# Antibody Fv variants against ribonuclease P protein

The target is the ribonuclease P protein component of Leuconostoc mesenteroides subsp. mesenteroides.

Target sequence: MRKTFRIKKPEEFQHVFNKHRSVANKYFIVYQMDKPEQKHFRVGLSVSKKVGKAHERVWVKRRIRQSLLELKPELPQELDLLVIARPAAAHRSQKFLKNQMIHVLKLAKILKEENE

Starting Fv, numbered sequentially along each chain: VH: QVQLVQSGAEVKKPGSSVKVSCKASGGSFDNHYISWVRQAPGQGLEYLGEVLPIIDMKNYNKKFKGRVTITADKSTSTAYMELSSLRSEDTAVYYCARNDMPTEDSLEPSLYWGQGTMVTVSS VL: DVVMTQSPLSLPVTLGQPASISCRSSQSLLDSNGNNYLNWFQQRPGQSPRRLIYKASNRSSGVPDRFSGSGSGTDFTLKISRVEAEDVGVYYCMQYDDSPITFGQGTKLEIK

Predicted complex (target, then binder):
């Protein structure tokens, strides 16, 4: 995922968090904030320390980024998205985490319910 | 069954500090907001701030930033609010509340309140 | 800060009659998905607040159907279709669209 799609500044993370527009499944918490006139979506990632050691948390972040990259054509562009990986996300395959990402993004009404 | 039990009433002198605890029982602690709200006698509700324990993310009302410190201890499922440099106008009932976000099992966010902690600031 | 203004601040009502409380925000609380980030709370004498309505129009579990919320953007209304004695208390609107979270001044509902 390119650097321009990432939220890195702490104050930008805080702005998304402040909106309280959140939903969770067992594996992920997602926050969203409308970004009118933004050219493409941005994403910030955080992983619960209970997922594991630093290497394990980086592995989970990489899987989340890959899932979002694969979903990019279906994501709205005027959006900042914060994704928090919950402890249950530990030791899960790429395919499993992508499926759970799709599920939580549908709960958040970020992805459409219709698959065609 | 989620319960939030707050520490007992306190009487404090101006210029001192108070630390109110909020112990959560029942259900998960880490992935829900713990918010703090106060109510001065005969007055309305006022937000102080909140914490999301899973990532230790905090939000403070700027009116109180610098005097309010909110923390969470995940090992004891307890949130804390500390208010420093107390003034007589800080006399109030202080509430904690747990705001659960919507899930696949319940789209209605759950909300649970502590019983309140009276803090009296007098000389 | 988002200013929340309630009207009226005092509301004497005869038992069995309807009651209506207005809440106005200094900025729109509506998102692109049609959600309004406004809640209504009831505080009975000597008790912690209780959420009645979330997202402007959704009744919380366990809240009687005589309570309803409506409105969008900047103008919101809480209605009680038939006031009962247990409805005595103070009612607050609250916005959580922007930080800090802010409350209206409160509306004290009393039985005449």
């Amino acid at each position: 995922m390119r650097k321009t799609f990432r939220i890195k500044k702490p104050e930008e993370f805080q702005h998304v968090f402040n909106k309280h527009r959140s939903v969770a499944n067992k594996y992920f918490i997602v926050y969203q904030m409308d970004k009118p006139e933004q050219k493409h979506f941005r994403v910030g990632l955080s992983v619960s320390k209970k997922v594991g050691k630093a290497h394990e948390r980086v592995w989970v972040k990489r899987r989340i980024r890959q899932s979002l990259l694969e979903l990019k054509p279906e994501l709205p562009q005027e959006l900042d998205l914060l994704v928090i990986a919950r402890p249950a996300a530990a030791h899960r395959s790429q395919k499993f985490l992508k499926n759970q990402m799709i599920h939580v993004l549908k709960l958040a009404k970020i992805l459409k319910e219709e698959n065609e | 069954q989620v319960q939030l039990v707050q520490s007992g009433a306190e009487v404090k002198k101006p210029g001192s500090s108070v630390k109110v605890s909020c112990k959560a029982s029942g259900g998960s602690f880490d992935n829900h907001y713990i918010s703090w709200v106060r109510q001065a006698p005969g007055q309305g509700l006022e937000y102080l701030g909140e914490v999301l324990p899973i990532i230790d993310m905090k939000n403070y009302n700027k009116k109180f930033k610098g005097r309010v410190t909110i923390t969470a201890d995940k090992s004891t499922s307890t949130a804390y609010m500390e208010l420093s440099s107390l003034r007589s106008e800080d006399t109030a009932v202080y509430y904690c509340a747990r705001n659960d976000m919507p899930t696949e099992d319940s789209l209605e966010p759950s909300l649970y309140w502590g019983q309140g902690t009276m803090v009296t600031v007098s000389s | 800060d988002v200013v929340m203004t309630q009207s009226p601040l005092s509301l004497p009502v005869t038992l069995g009659q309807p009651a209506s409380i207005s809440c106005r925000s200094s900025q729109s609380l509506l998102d692109s998905n049609g959600n309004n980030y406004l809640n209504w709370f009831q505080q009975r004498p000597g008790q912690s607040p209780r959420r009645l309505i979330y997202k402007a129009s959704n009744r919380s579990s366990g809240v009687p159907d005589r309570f309803s919320g409506s409105g969008s953007g900047t103008d919101f209304t809480l209605k009680i279709s038939r006031v009962e004695a247990e409805d005595v208390g103070v009612y607050y609107c609250m916005q959580y669209d922007d930080s800090p979270i802010t409350f209206g001044q409160g509306t004290k509902l009393e039985i005449k």

All structures and binding effects described here are computed predictions, and none is an experimental measurement.

## Heavy Y33F and light S99H

Heavy Y33F with light S99H leaves predicted binding about the same as in the starting Fv, which remains the working design. Lacking a hydroxyl, heavy F33 in CDR-H1 loses the hydrogen bond to target Y31. It still lies against target H20 and Y31, but no longer F17. Light H99 in CDR-L3 touches target N18, as serine does.

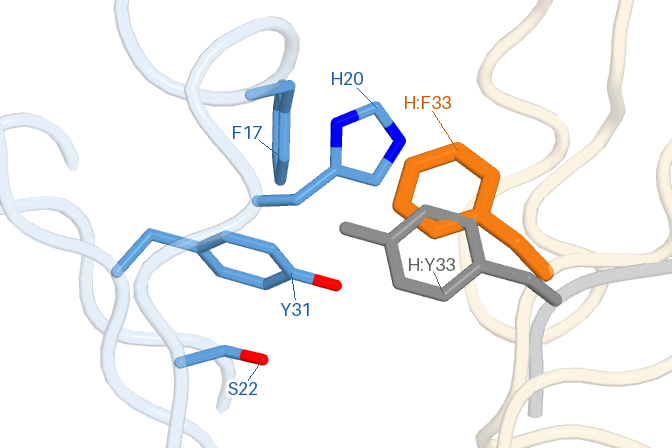
Heavy Y33F, with the old side chain in gray, the new one in orange, and target F17, H20, S22 and Y31 in blue. In every panel, a dashed line is a polar contact in that particular model; the text counts only contacts that most of the models share.

## Light Y96L/S99Y

Light Y96L/S99Y is expected to hurt binding and is dropped. In CDR-L3, light position 96 only grazes the target with either side chain, and light Y99 keeps the contact with target N18. Heavy E50 stops packing against target H20, which may reflect an indirect disturbance from either edit.

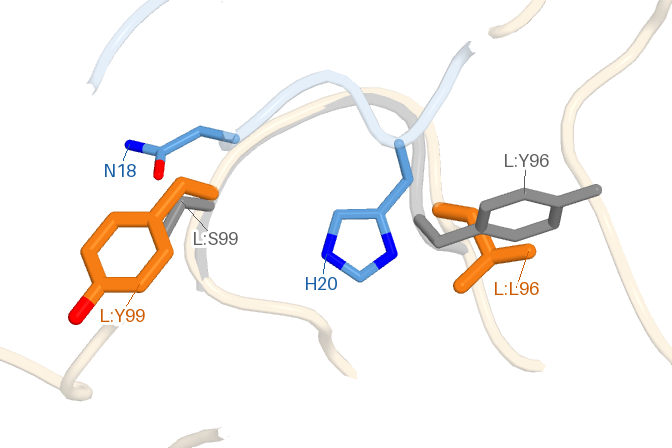
Light Y96L/S99Y beside target N18 and H20.

## Heavy P102L

With heavy P102L, the modelled interaction gets weaker. This CDR-H3 residue keeps its backbone hydrogen bond to target A24 and adds contact with target V23, while heavy I54 loses target I84. Proline restricts the backbone, so its value may lie in shaping the loop.

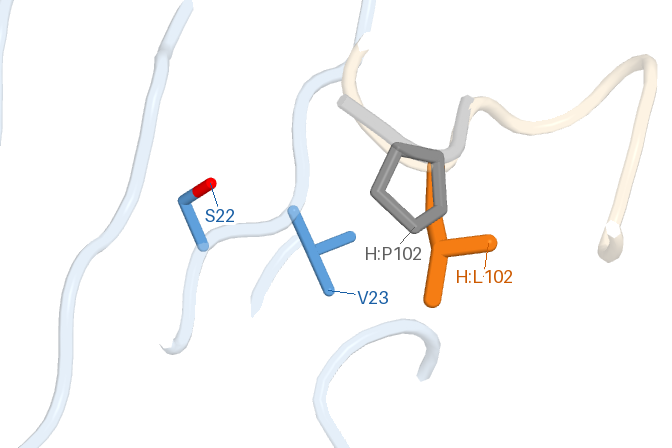
Heavy P102L near target S22 and V23.

## Light Y37L/D97W

Light Y37L/D97W makes little difference to predicted binding and is not kept. Light L37 in CDR-L1 still touches target R21 but cannot form tyrosine's hydrogen bond. Light W97 in CDR-L3 retains the backbone hydrogen bond to target K19 and gives up the salt bridge. Neighbouring light D98 pairs with that lysine instead, possibly compensating.

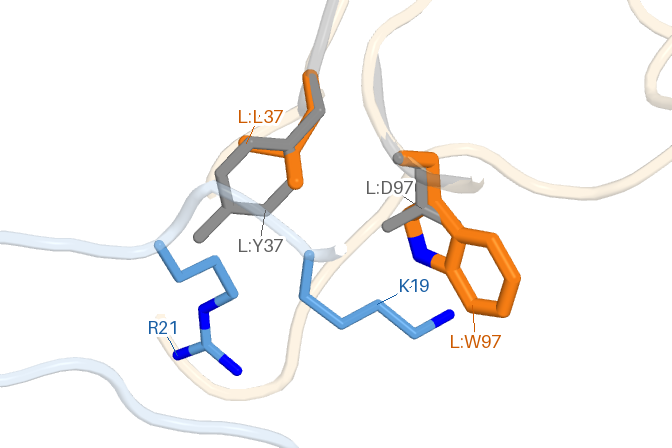
Light Y37L/D97W with target K19 and R21.

## Heavy I54L/P102L

The heavy I54L/P102L variant is predicted to bind more weakly. Heavy I54 in CDR-H2 nestles among target I29, S48, I84 and R86, whereas the differently branched leucine keeps only S48. The backbone bond from heavy position 102 to target A24 survives. Because heavy P102L is unfavorable alone, any cost of I54L remains uncertain.

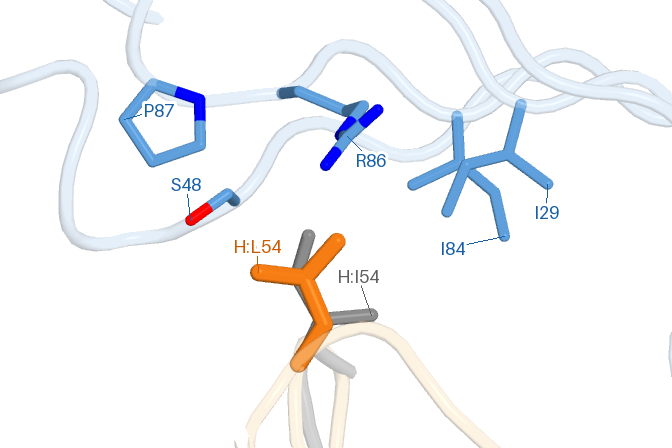
Heavy I54L among target I29, S48, I84, R86 and P87.

## Heavy T103L

Heavy T103L is predicted to diminish binding sharply. The CDR-H3 threonine only brushes target V23 and A24, and the leucine variant cannot be placed reliably on the target. Contacts do not explain the loss, although the loop may need a small or polar residue here.

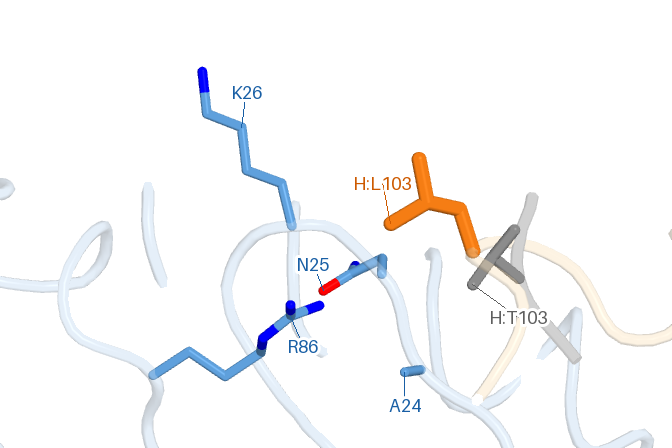
Heavy T103L near target A24, N25, K26 and R86.

## Heavy N31Y/L52Y

Modelled binding holds roughly steady with heavy N31Y/L52Y, and neither edit is adopted. Heavy Y31 in CDR-H1 extends the contact with target R86 to I29 and P87, while heavy Y52 in CDR-H2 keeps target F17 and Y31. Losses may offset this gain: heavy Y33 gives up target F17 and its hydrogen bond to target Y31, and heavy I54 loses target I29.

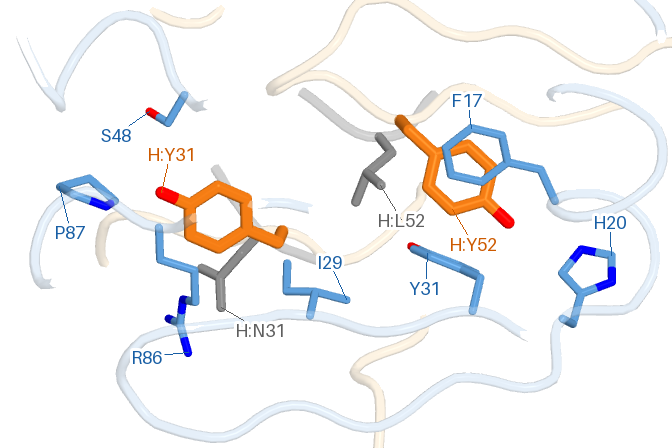
Heavy N31Y/L52Y with target F17, I29, Y31, R86 and P87.

## Heavy Y33N/I55E

Heavy Y33N/I55E is expected neither to help nor to hurt, so the working design stands. Heavy N33 hydrogen-bonds to target Y31 but lacks the ring's packing. Heavy E55 in CDR-H2 preserves isoleucine's contacts with target S46 and I84, adding hydrogen bonds to S46 and the target S48 backbone. Heavy I54 again loses target I29, so polar gains may balance lost packing.

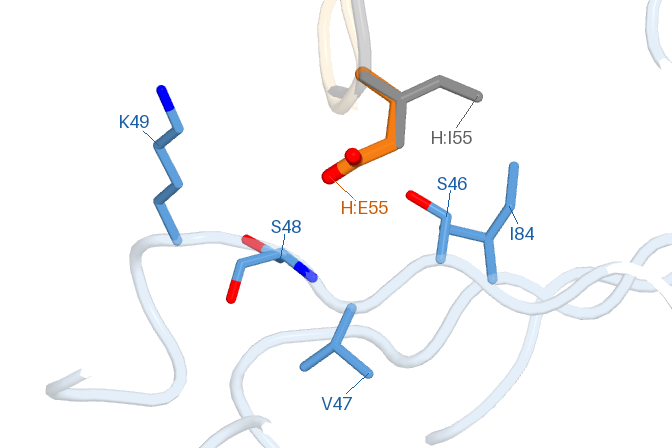
Heavy I55E beside target S46, S48 and I84.

## Heavy N31Y and light S99P

Pairing heavy N31Y with light S99P leaves predicted affinity essentially unchanged, and the pair is set aside. Heavy Y31 exchanges target R86 for contact with I29 and a hydrogen bond to S48, while heavy I54 loses both of those partners. The tyrosine thus seems to compete with its neighbour for the same surface. Light P99 still touches target N18.

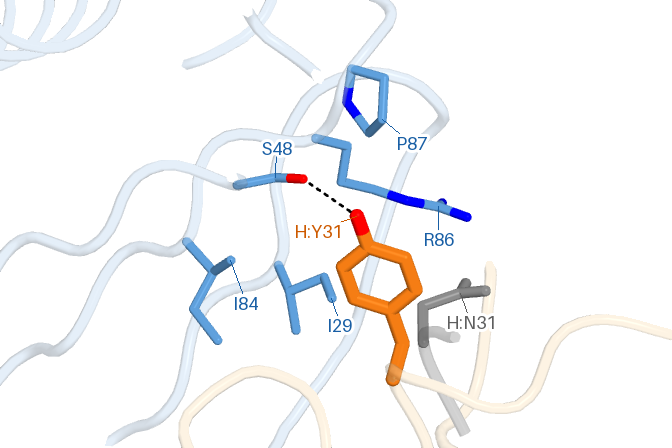
Heavy N31Y near target I29, S48 and R86.

## Heavy L52V

Heavy L52V has little effect on the modelled interaction and is not retained. The shorter valine withdraws from target F17 and scarcely reaches target Y31. Heavy Y33 also loses its packing on the former and its hydrogen bond to the latter, while the heavy D30 salt bridge moves from target K50 to R86. Leucine's full reach appears dispensable in this background.

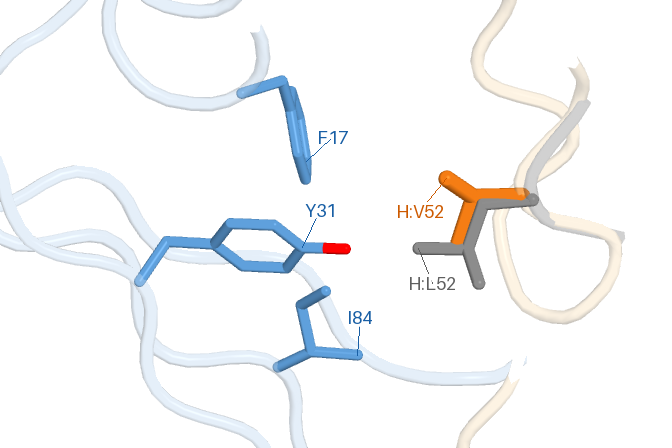
Heavy L52V with target F17, Y31 and I84.

## Heavy L52D/P102I

Heavy L52D/P102I is expected to hurt binding severely. No dependable bound arrangement emerges, so the new contacts are unknown. Aspartate would bring a charge to where leucine meets the rings of target F17 and Y31, and isoleucine removes the proline beside target A24. Either or both could be responsible.

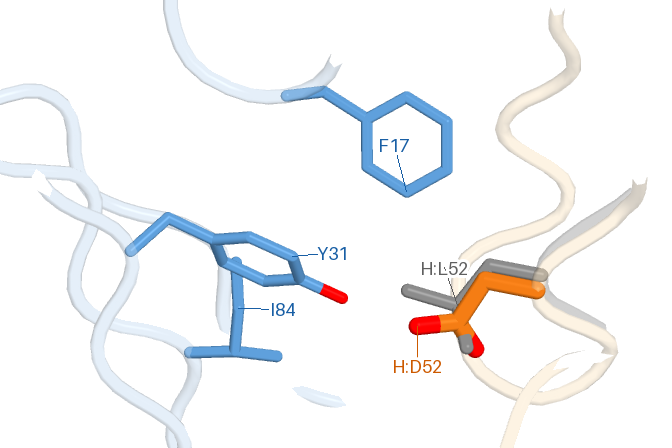
Heavy L52D with target F17, Y31 and I84.

## Light N33Q/Y96I

Light N33Q/Y96I is predicted to boost binding and becomes the working design. Light N33 in CDR-L1 only skims the target. Glutamine, one methylene longer, hydrogen-bonds to target Q32 and the backbones of A108 and K109, and rests against K109. Light I96 stays as peripheral as tyrosine. The contacts point to glutamine's reach, although neither edit is tested alone.

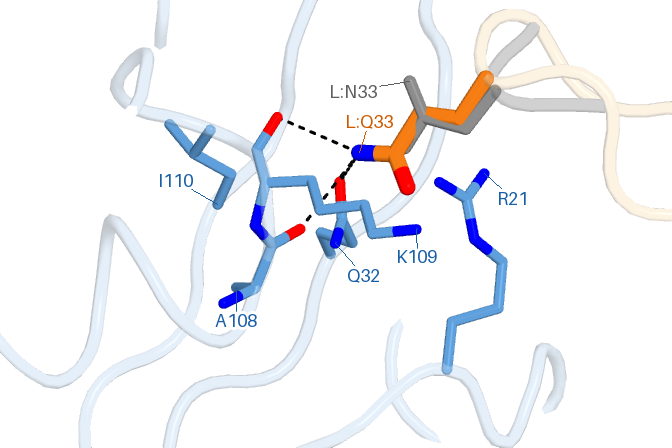
Light N33Q among target R21, Q32, A108 and K109.

## Heavy H32V and light I96Y

With heavy H32V and light I96Y, the modelled interaction gets stronger, and both edits are carried forward. Heavy position 32 in CDR-H1 makes no lasting target contact before or after, and the restored light Y96 merely grazes target K19 and H20. Elsewhere, heavy N31 and N59 regain target R86 and F17, respectively, and heavy D30 switches its salt bridge from target K50 to R86. The benefit seems indirect and cannot be assigned to one edit.

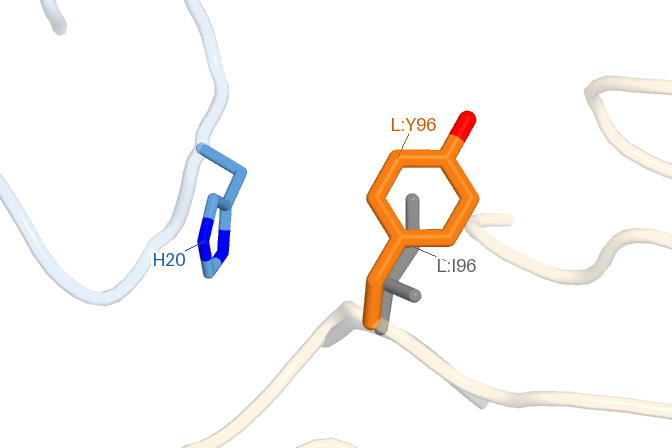
Light I96Y beside target H20.

## Heavy Y33T

The heavy Y33T variant is predicted to bind more tightly and replaces the working design. In this background the tyrosine packs only against target H20, and threonine makes just a glancing contact with target Y31. Light Y96 now settles against target H20 and forms a backbone hydrogen bond to it, while heavy E50 loses its packing there. Removing the ring may permit this rearrangement, although smaller size is no guarantee, since heavy Y33N/I55E brings no gain.

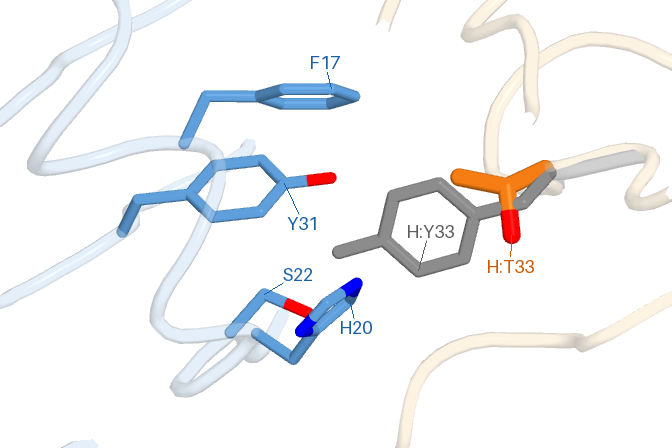
Heavy Y33T near target F17, H20, S22 and Y31.

## Heavy L52V and light S32H

Together, heavy L52V and light S32H are predicted to diminish binding greatly, and both are discarded. Valine again retreats from target F17 and Y31. Light H32 in CDR-L1 keeps serine's hydrogen bonds to target D34 and adds packing, but light D31 now lies close to that like-charged aspartate. Light Q33 loses its bond to target A108, and heavy M57 and N59 lose target Q14 and F17. Since heavy L52V alone is neutral in the starting Fv, suspicion falls on the bulkier histidine, though the background has changed.

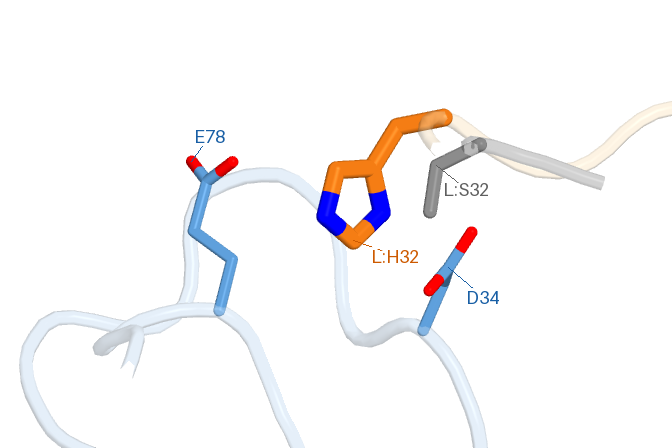
Light S32H with target D34 and E78.

## The resulting design

The best design carries heavy H32V/Y33T and light N33Q, with light Y96 restored, and is predicted to bind far more tightly than the starting Fv.

Final sequence: VH: QVQLVQSGAEVKKPGSSVKVSCKASGGSFDNVTISWVRQAPGQGLEYLGEVLPIIDMKNYNKKFKGRVTITADKSTSTAYMELSSLRSEDTAVYYCARNDMPTEDSLEPSLYWGQGTMVTVSS VL: DVVMTQSPLSLPVTLGQPASISCRSSQSLLDSQGNNYLNWFQQRPGQSPRRLIYKASNRSSGVPDRFSGSGSGTDFTLKISRVEAEDVGVYYCMQYDDSPITFGQGTKLEIK

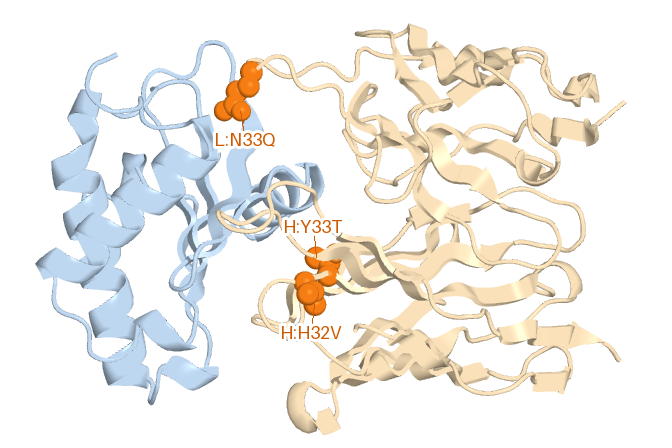
The whole final complex, with the target in pale blue, the binder in pale orange and side chains that differ from the start as orange spheres.

## What the predictions favor

The predictions favor nonpolar side chains at heavy L52, I54, I55, M57 and M101, covering target F17, I29, Y31 and I84, although glutamate is tolerated at heavy 55 in one paired variant. Beside target A24, they prefer proline at heavy 102 and threonine at heavy 103. Threonine at heavy 33 suits an arrangement in which light Y96 meets target H20.

The light chain supplies polar partners: D31 and D97 pair with target R21 and K19, a small S32 bonds to target D34, and Q33 reaches target Q32, A108 and K109. Light 37, 97 and 99 accept some substitutions in paired variants.

The clearest edits to avoid are leucines at heavy 102 and 103. A charge at heavy 52, bulk at light 32 and light Y96L/S99Y also look risky, though that evidence comes only from combined edits.